Nanobody design against a mycobacterial PknH-like domain

The surface this nanobody covers is a stretch of beta sheet flanked by helices, with an exposed strand edge and a mix of hydrophobic and charged side chains. It belongs to the target, a PknH-like extracellular domain-containing protein from Mycobacterium. Every structure and binding outcome here is computed, and none is measured.

Target sequence: MASEPGDNNDHWVNQAVVSFPSAAKASSFVETTAGKWKNCAGKTVTVTNKSKTYRWTFAQVVGSPPRITMLETQEGAEGWECQRAMSVANNVIVDINSCGYHITDQGGALVDKIHKETKY

Starting nanobody: QVQLVESGGGLVQPGGSLRLSCAASGFTFSNYVTGWFRQDPGKEREFVAALSGSGDTTAYADSVKGRFTISRDNAKNTLYLQMNNPKPEDTAVYYCARGRPNSPFISPLDFYYWGQGTQVTVSS

The two are predicted to dock like this:
């Protein structure tokens, strides 16, 4: 069975680094975001792009500010998952979406690495 | 500066239809994912639907899929929600929301700007 083209996307990462005018504003953003992510926990969303349809189910939010993660699992995709991870240090937020077939904490690890290696 | 003004709410009978509008200003409308959320009194705000700036990507909550249709008119800076076959459980304040800049991925987790809301009441 040869279904290898689309099956070769073993990992995908999107990252953003955002600075806020103050540490208090950055912290407030992560607090608010944690609440919004909790409203999605356990729910399923259907996304359609052109003719292609995907269903995603949200897990629970893991952790609490200043560092939160949340797993999204794609139905019928043999374990394809995305981990959203967000963390704040001082006035800087790192926001990661890390996707793949064997997600454990790659998004959380990347958030930690970026904060550690970037002087603010 | 970002403004989202909802309209079109009101009373509707079960099995009828209603169309909500959201006038957007203060940003380049076609560059952003926009969508609808709703909230019952005493409950948390719930994702309903979203649409990419081009209209090529749509997302719907399971509770409304097949009954509601999201659309946009970029020339008029307006987002729409067509509500067909509404049920009493669809009674809520409906909020227009702006998400992130356009992306192949739409996520309910990425909405940060909200309108004031418009009430929809589905009679029993």
């Amino acid at each position: 069975m040869a279904s290898e083209p689309g099956d070769n996307n073993d990992h995908w990462v999107n990252q953003a680094v955002v600075s806020f005018p103050s540490a208090a504003k950055a912290s407030s953003f992560v607090e608010t975001t944690a609440g919004k992510w909790k409203n999605c926990a356990g729910k399923t969303v259907t996304v359609t792009n052109k003719s292609k349809t995907y269903r995603w189910t949200f897990a629970q939010v893991v952790g609490s500010p200043p560092r939160i993660t949340m797993l999204e699992t794609q139905e019928g995709a043999e374990g394809w998952e995305c981990q959203r991870a967000m963390s704040v240090a001082n006035n800087v937020i790192v926001d990661i979406n890390s996707c793949g077939y064997h997600i454990t904490d790659q998004g959380g690890a990347l958030v930690d690495k970026i904060h550690k290696e970037t002087k603010y | 500066q970002v403004q989202l003004v909802e309209s079109g709410g009101g009373l509707v009978q079960p099995g009828g239809s209603l169309r909500l509008s959201c006038a957007a200003s203060g940003f380049t409308f076609s560059n952003y994912v926009t969508g609808w959320f709703r909230q019952d009194p005493g409950k948390e705000r719930e994702f309903v639907a979203a649409l990419s700036g081009s209209g090529d990507t749509t997302a719907y909550a399971d509770s409304v899929k097949g009954r509601f249709t999201i659309s946009r008119d970029n020339a008029k800076n307006t987002l729409y929600l067509q509500m067909n076959n509404p049920k009493p459980e669809d009674t809520a304040v409906y909020y227009c929301a702006r998400g992130r800049p356009n992306s192949p991925f739409i996520s309910p987790l990425d909405f940060y700007y909200w309108g004031q809301g418009t009430q929809v009441t589905v009679s029993s």

Numbering is sequential along each chain and follows no antibody scheme. At the start, binder Asp56, Thr58 and Tyr60, in and just after the CDR2 loop, form backbone hydrogen bonds with target Lys50, Thr48 and Thr46, while the CDR3 loop lies against the helices and sheet. Each round mutates the baseline, meaning the best nanobody so far.

1. Does L109Q with Y112H improve or worsen predicted binding? It worsens it. In the baseline's CDR3, Leu109 nestles among target Trp37, Cys40, Phe58 and Met70, and Tyr112 rests against target Phe29. The variant cannot be placed reliably, so its contacts are unknown. A polar glutamine probably suits that hydrophobic pocket poorly, although the histidine may share the blame.

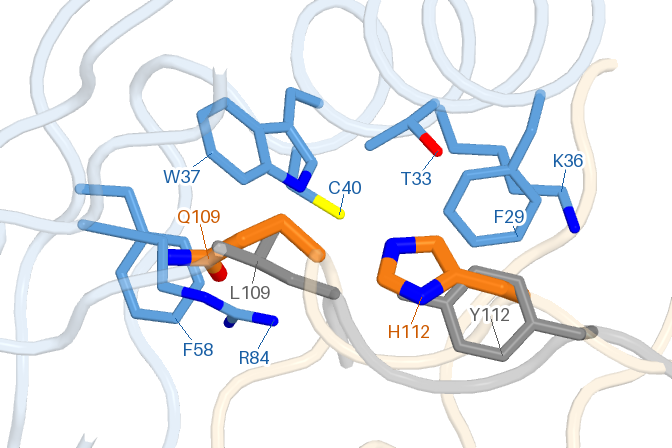
L109Q and Y112H, with old side chains in gray, new ones in orange and target residues, including Phe29, Trp37 and Phe58, in blue. Each close-up shows one of several predicted models, with close polar atoms joined by dashes; some don't hold up in repeat predictions, and the text doesn't count them.

2. What is the verdict on L109Y: tighter, looser or the same? Much looser, by prediction. No dependable model of the complex emerges. Tyrosine is longer than leucine and ends in a hydroxyl, so the pocket between target Trp37 and Phe58 may lack room for the ring or a partner for its polar tip.

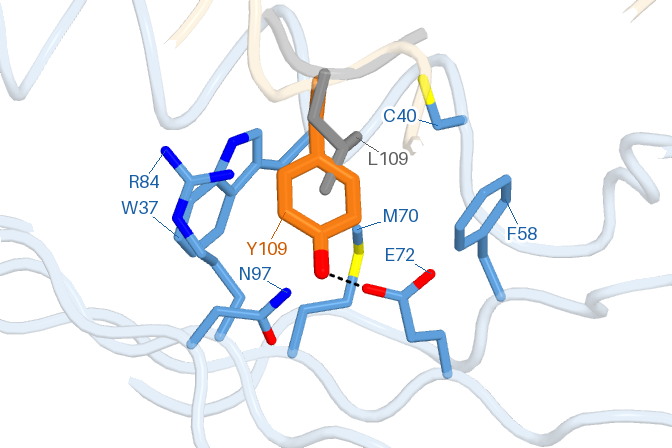
L109Y among target Trp37, Cys40, Phe58 and Met70.

3. Is Y112F an upgrade or a downgrade? Neither; it is a predicted sideways move, and the baseline keeps tyrosine. Binder Phe112 leans on the target's helical Phe29 just as Tyr112 does, which suggests that the hydroxyl adds little here.

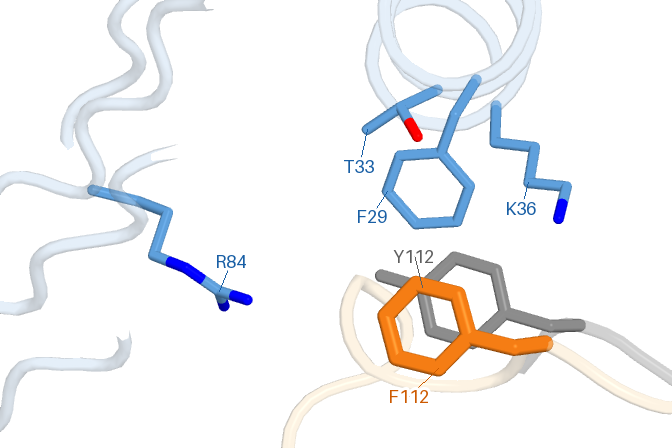
Y112F beside target Phe29, Thr33, Lys36 and Arg84.

4. Is P108T with Y112I beneficial, detrimental or neutral? Detrimental, in the computed comparison. Binder Pro108 sits against target Cys40 and Phe58, next to the leucine pocket, and the variant has no trustworthy placement. Threonine may relax a loop that proline stiffens, while isoleucine removes the ring facing target Phe29. Either could account for the loss.

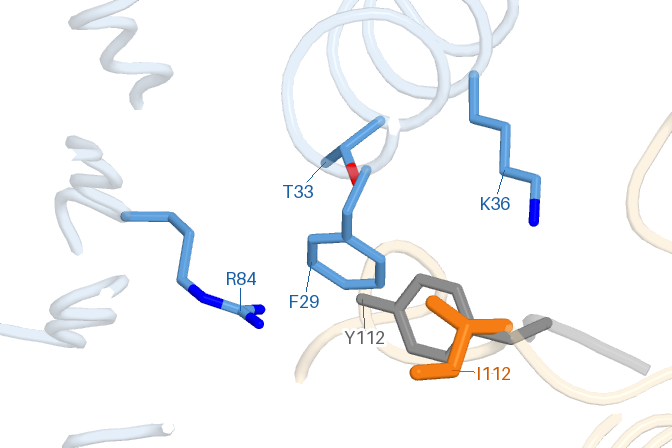
Y112I near target Phe29, Thr33 and Lys36.

5. Does S107K improve or worsen binding? It is predicted to worsen it. Ser107 in CDR3 only grazes target Phe58 and Glu72. Lysine could in principle pair with that glutamate, but the modelling yields no reliable complex. The space may be too tight for a long side chain.

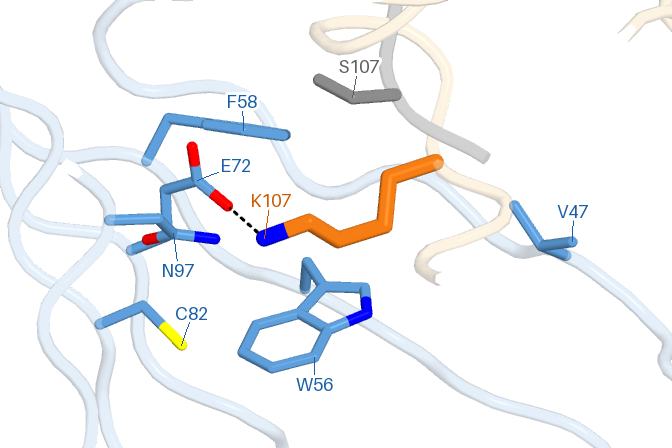
S107K near target Trp56, Phe58 and Glu72.

6. With S107T and P108I, is binding tighter, looser or the same? The prediction is looser. Both original residues lie near target Phe58, and where their replacements settle is uncertain. Threonine and isoleucine branch close to the backbone and may crowd or reshape this part of CDR3, though their effects cannot be separated.

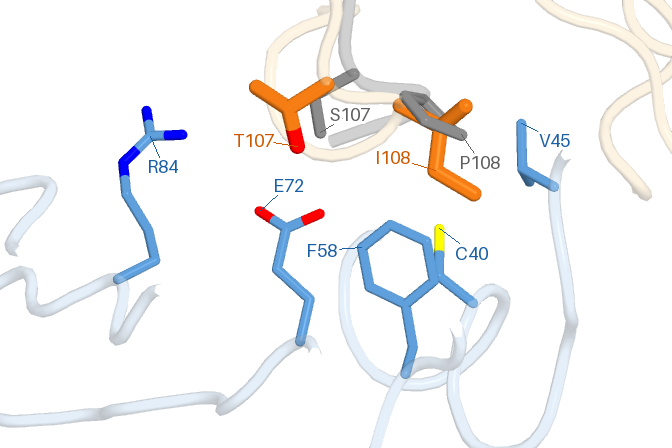
S107T and P108I beside target Cys40, Val45, Phe58 and Glu72.

7. Is L109I with D110S an upgrade or a downgrade? A predicted downgrade. Serine removes the charge behind binder Asp110's salt bridge to target Arg84, and isoleucine offers the leucine pocket a different hydrophobic shape. Without a credible structure for the variant, this round cannot tell which matters.

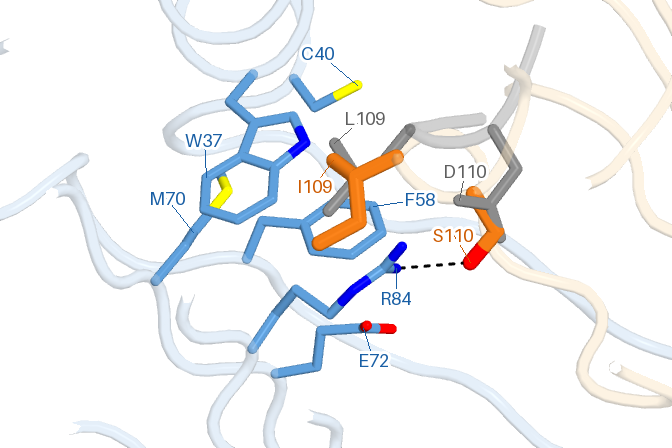
L109I and D110S with target Trp37, Phe58, Met70 and Arg84.

8. Which word fits D110A with Y112W: beneficial, detrimental or neutral? Beneficial, by a large predicted margin, and both mutations enter the baseline. Binder Ala110 gives up the salt bridge and only brushes target Arg84. Where tyrosine meets just Phe29 on the target, Trp112 also reaches Val18, Phe20, Met86, Ile93 and Asp95. Elsewhere, binder Arg100 gains contact with target Ala16, and framework Arg45 gains a backbone hydrogen bond with target Asn39 while nearing the target's like-charged Lys36. The larger ring filling a mostly hydrophobic hollow is a plausible cause, but neither mutation is tested alone.

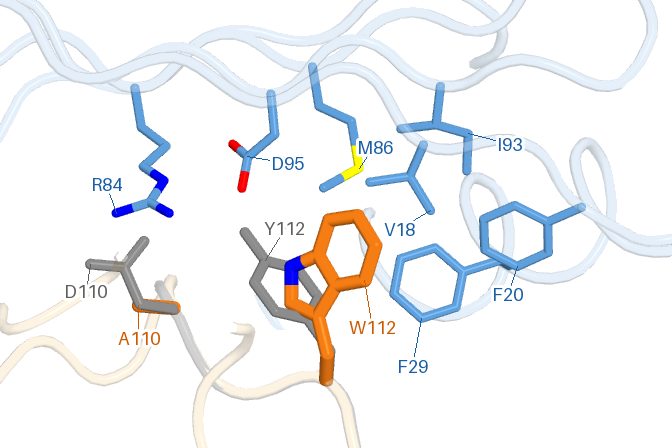
D110A and Y112W, with the old binder laid onto the new pose, near target Val18, Phe20, Phe29, Arg84 and Met86.

9. Does D56H with T57N improve or worsen modelled binding? It worsens it greatly. In CDR2, Asp56 bonds backbone to backbone with target Lys50, and Thr57 lies against target Asn49 and hydrogen-bonds to it. The variant finds no convincing position. Threonine favors extended strands more than asparagine does, so the pair may disturb the backbone pairing.

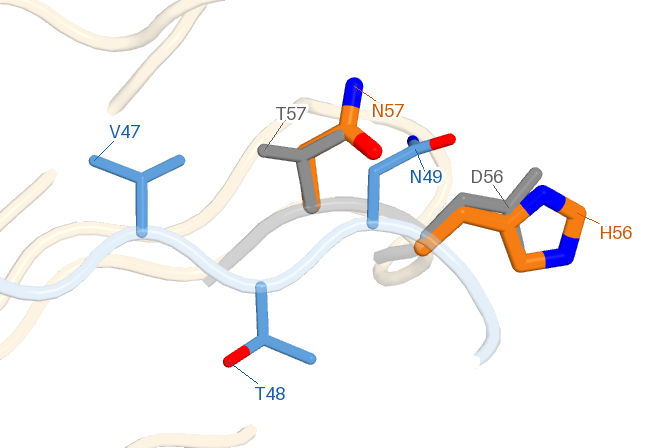
D56H and T57N, with the variant laid onto the earlier design's pose, beside target Val47, Thr48 and Asn49.

10. Do A110P and W112F make binding tighter, looser or the same? Far looser, as computed. The new contacts are unresolved, but phenylalanine probably cannot span the hollow from target Phe29 to Met86 and Ile93 as tryptophan does. Proline, replacing an alanine with little contact, may also distort the backbone beside binder Leu109.

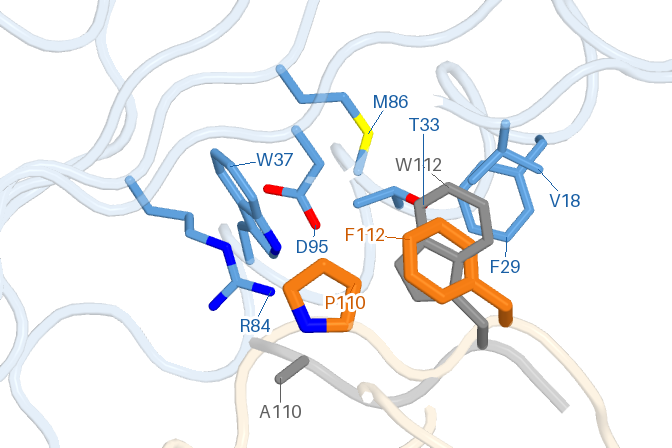
A110P and W112F near target Val18, Phe29, Arg84 and Met86.

11. Is I106L with S107E an upgrade or a downgrade? A steep downgrade in predicted binding. Binder residue 106 skims target Val47 either way. Ser107, however, hydrogen-bonds to target Glu72 in this baseline, and Glu107 puts a negative charge beside that acid. It gains contact with target Phe58 and a salt bridge to target Arg84, but repulsion and the lost hydrogen bond may outweigh both.

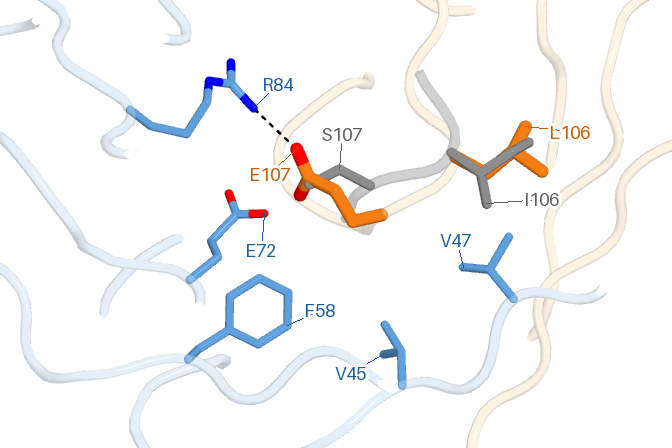
I106L and S107E with target Val47, Phe58, Glu72 and Arg84.

12. Is F29L with N102D beneficial, detrimental or neutral? It is predicted to be beneficial, and both are carried forward. The binder's own residue 29, in CDR1, makes no lasting target contact before or after, and Asp102 in CDR3 keeps asparagine's backbone hydrogen bond with target Asn14. Binder Trp112 gains a hydrogen bond to target Asp95, while binder Thr57 loses its packing against target Asn49. Contacts at the mutated sites do not explain the gain.

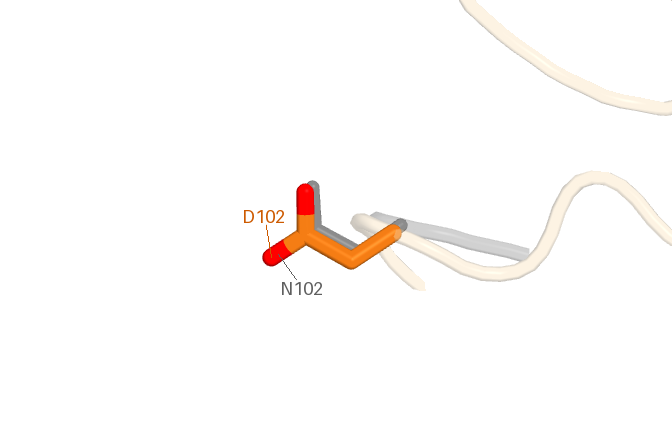
N102D, with no target residue near enough to be drawn.

13. Does R100Y improve or worsen binding? It worsens it sharply in the prediction. Arg100 in CDR3 forms a salt bridge with target Asp95 and hydrogen-bonds to that residue's backbone and to target Asn14. Tyrosine still touches target Ala16 and hydrogen-bonds to target Arg84 and Asp95, but the salt bridge goes, as do the bonds from binder positions 100 and 102 to Asn14. That polar network seems worth more than relief from the positive charge of nearby Arg84.

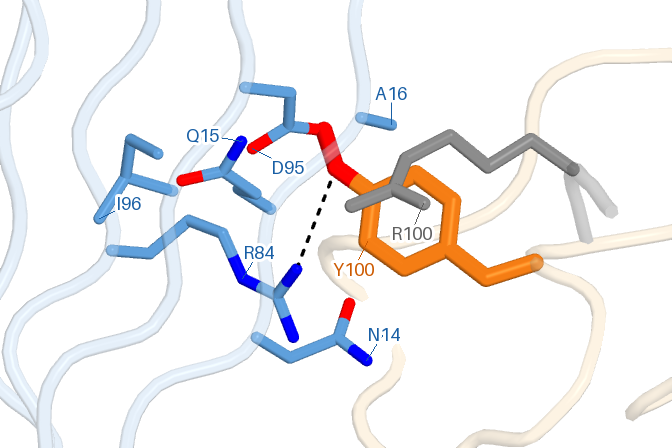
R100Y beside target Asn14, Ala16, Arg84 and Asp95.

14. What is the verdict on A59G with L109F: tighter, looser or the same? Much looser binding is expected. Glycine removes the CDR2 methyl group that meets target Val47. Phenylalanine brings a ring to the pocket where Leu109 now also touches target Arg84 and makes a backbone hydrogen bond with target Trp37. No reliable structure results; crowding would fit the L109Y outcome, though glycine may contribute.

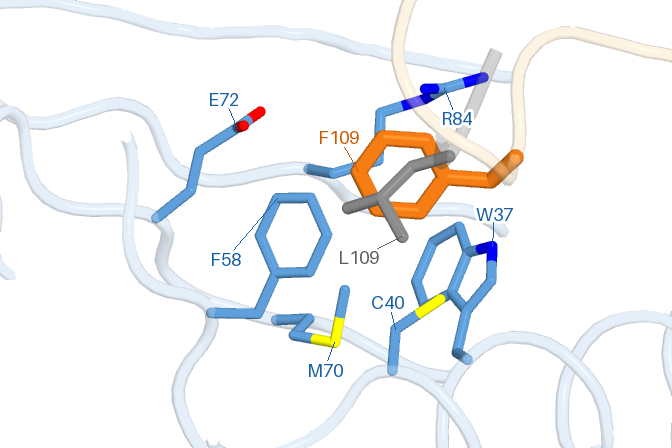
L109F among target Trp37, Cys40, Phe58 and Met70.

15. Is S103D an upgrade or a downgrade? A predicted upgrade, and it joins the baseline. In CDR3, serine's hydrogen bond to target Arg84 becomes a salt bridge, and Asp103 also contacts target Asn14. The charge pairing apparently outweighs the closeness of negative target Asp95 and the loss of binder Arg100's bond to that residue's backbone.

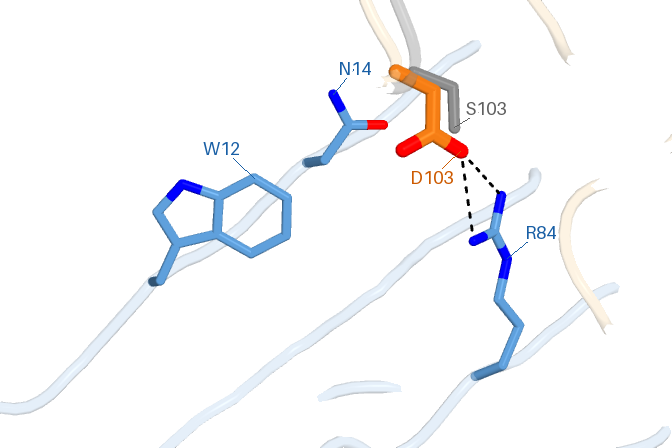
S103D with target Trp12, Asn14 and Arg84.

16. Which word fits T58D with L109E: beneficial, detrimental or neutral? Strongly detrimental, by computation. Binder Thr58 pairs its backbone with target Thr48, and aspartate is less suited to strands. Glutamate would bury a charge where leucine meets target Trp37 and Met70. Both explanations are inferences, since the variant's placement is uncertain.

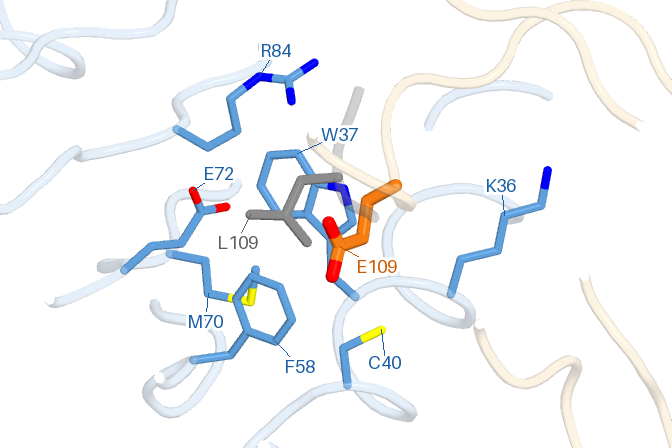
L109E near target Trp37, Phe58, Met70 and Glu72.

17. Does T57L with L109D improve or worsen predicted binding? It worsens it severely. Leucine at binder position 57 has no hydroxyl to offer target Asn49, and aspartate at 109 is both short and charged for a hydrophobic pocket. The modelling gives no firm arrangement, and either change could be costly.

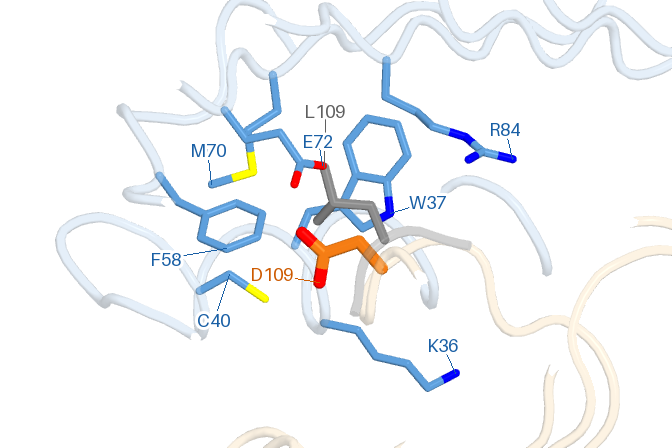
L109D, with the variant laid onto the earlier design's pose, near target Trp37, Cys40, Phe58 and Met70.

The best design overall comes from round 15. It carries F29L, N102D, S103D, D110A and Y112W, has a confidently modelled interface and is predicted to bind far better than the start.

Final nanobody: QVQLVESGGGLVQPGGSLRLSCAASGFTLSNYVTGWFRQDPGKEREFVAALSGSGDTTAYADSVKGRFTISRDNAKNTLYLQMNNPKPEDTAVYYCARGRPDDPFISPLAFWYWGQGTQVTVSS

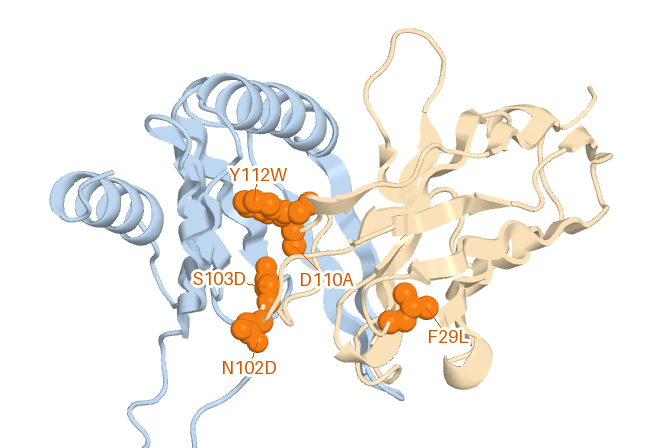
The whole final complex, with the target in pale blue, the binder in pale orange and side chains that differ from the start as orange spheres.

The predictions favor a binder with hydrophobic anchors in CDR3: Leu109, next to Pro108, in the pocket around target Trp37 and Phe58, and Trp112 in the hollow around target Phe29 and Met86. The tryptophan's gain comes together with a small alanine at 110. Around these anchors they favor matched polar partners, with binder Arg100 facing target Asp95, Asp103 facing target Arg84 and a small Ser107 facing target Glu72. Binder Leu29 and Asp102 help as a pair, for unclear reasons.

They also favor keeping binder residues 56 to 60 paired along the target's strand edge, although no mutation there is tested alone. They argue against long, charged side chains at 107, trading Arg100 for tyrosine, and replacing Leu109, where every variant tried, whether polar, acidic, aromatic or differently branched, fares worse.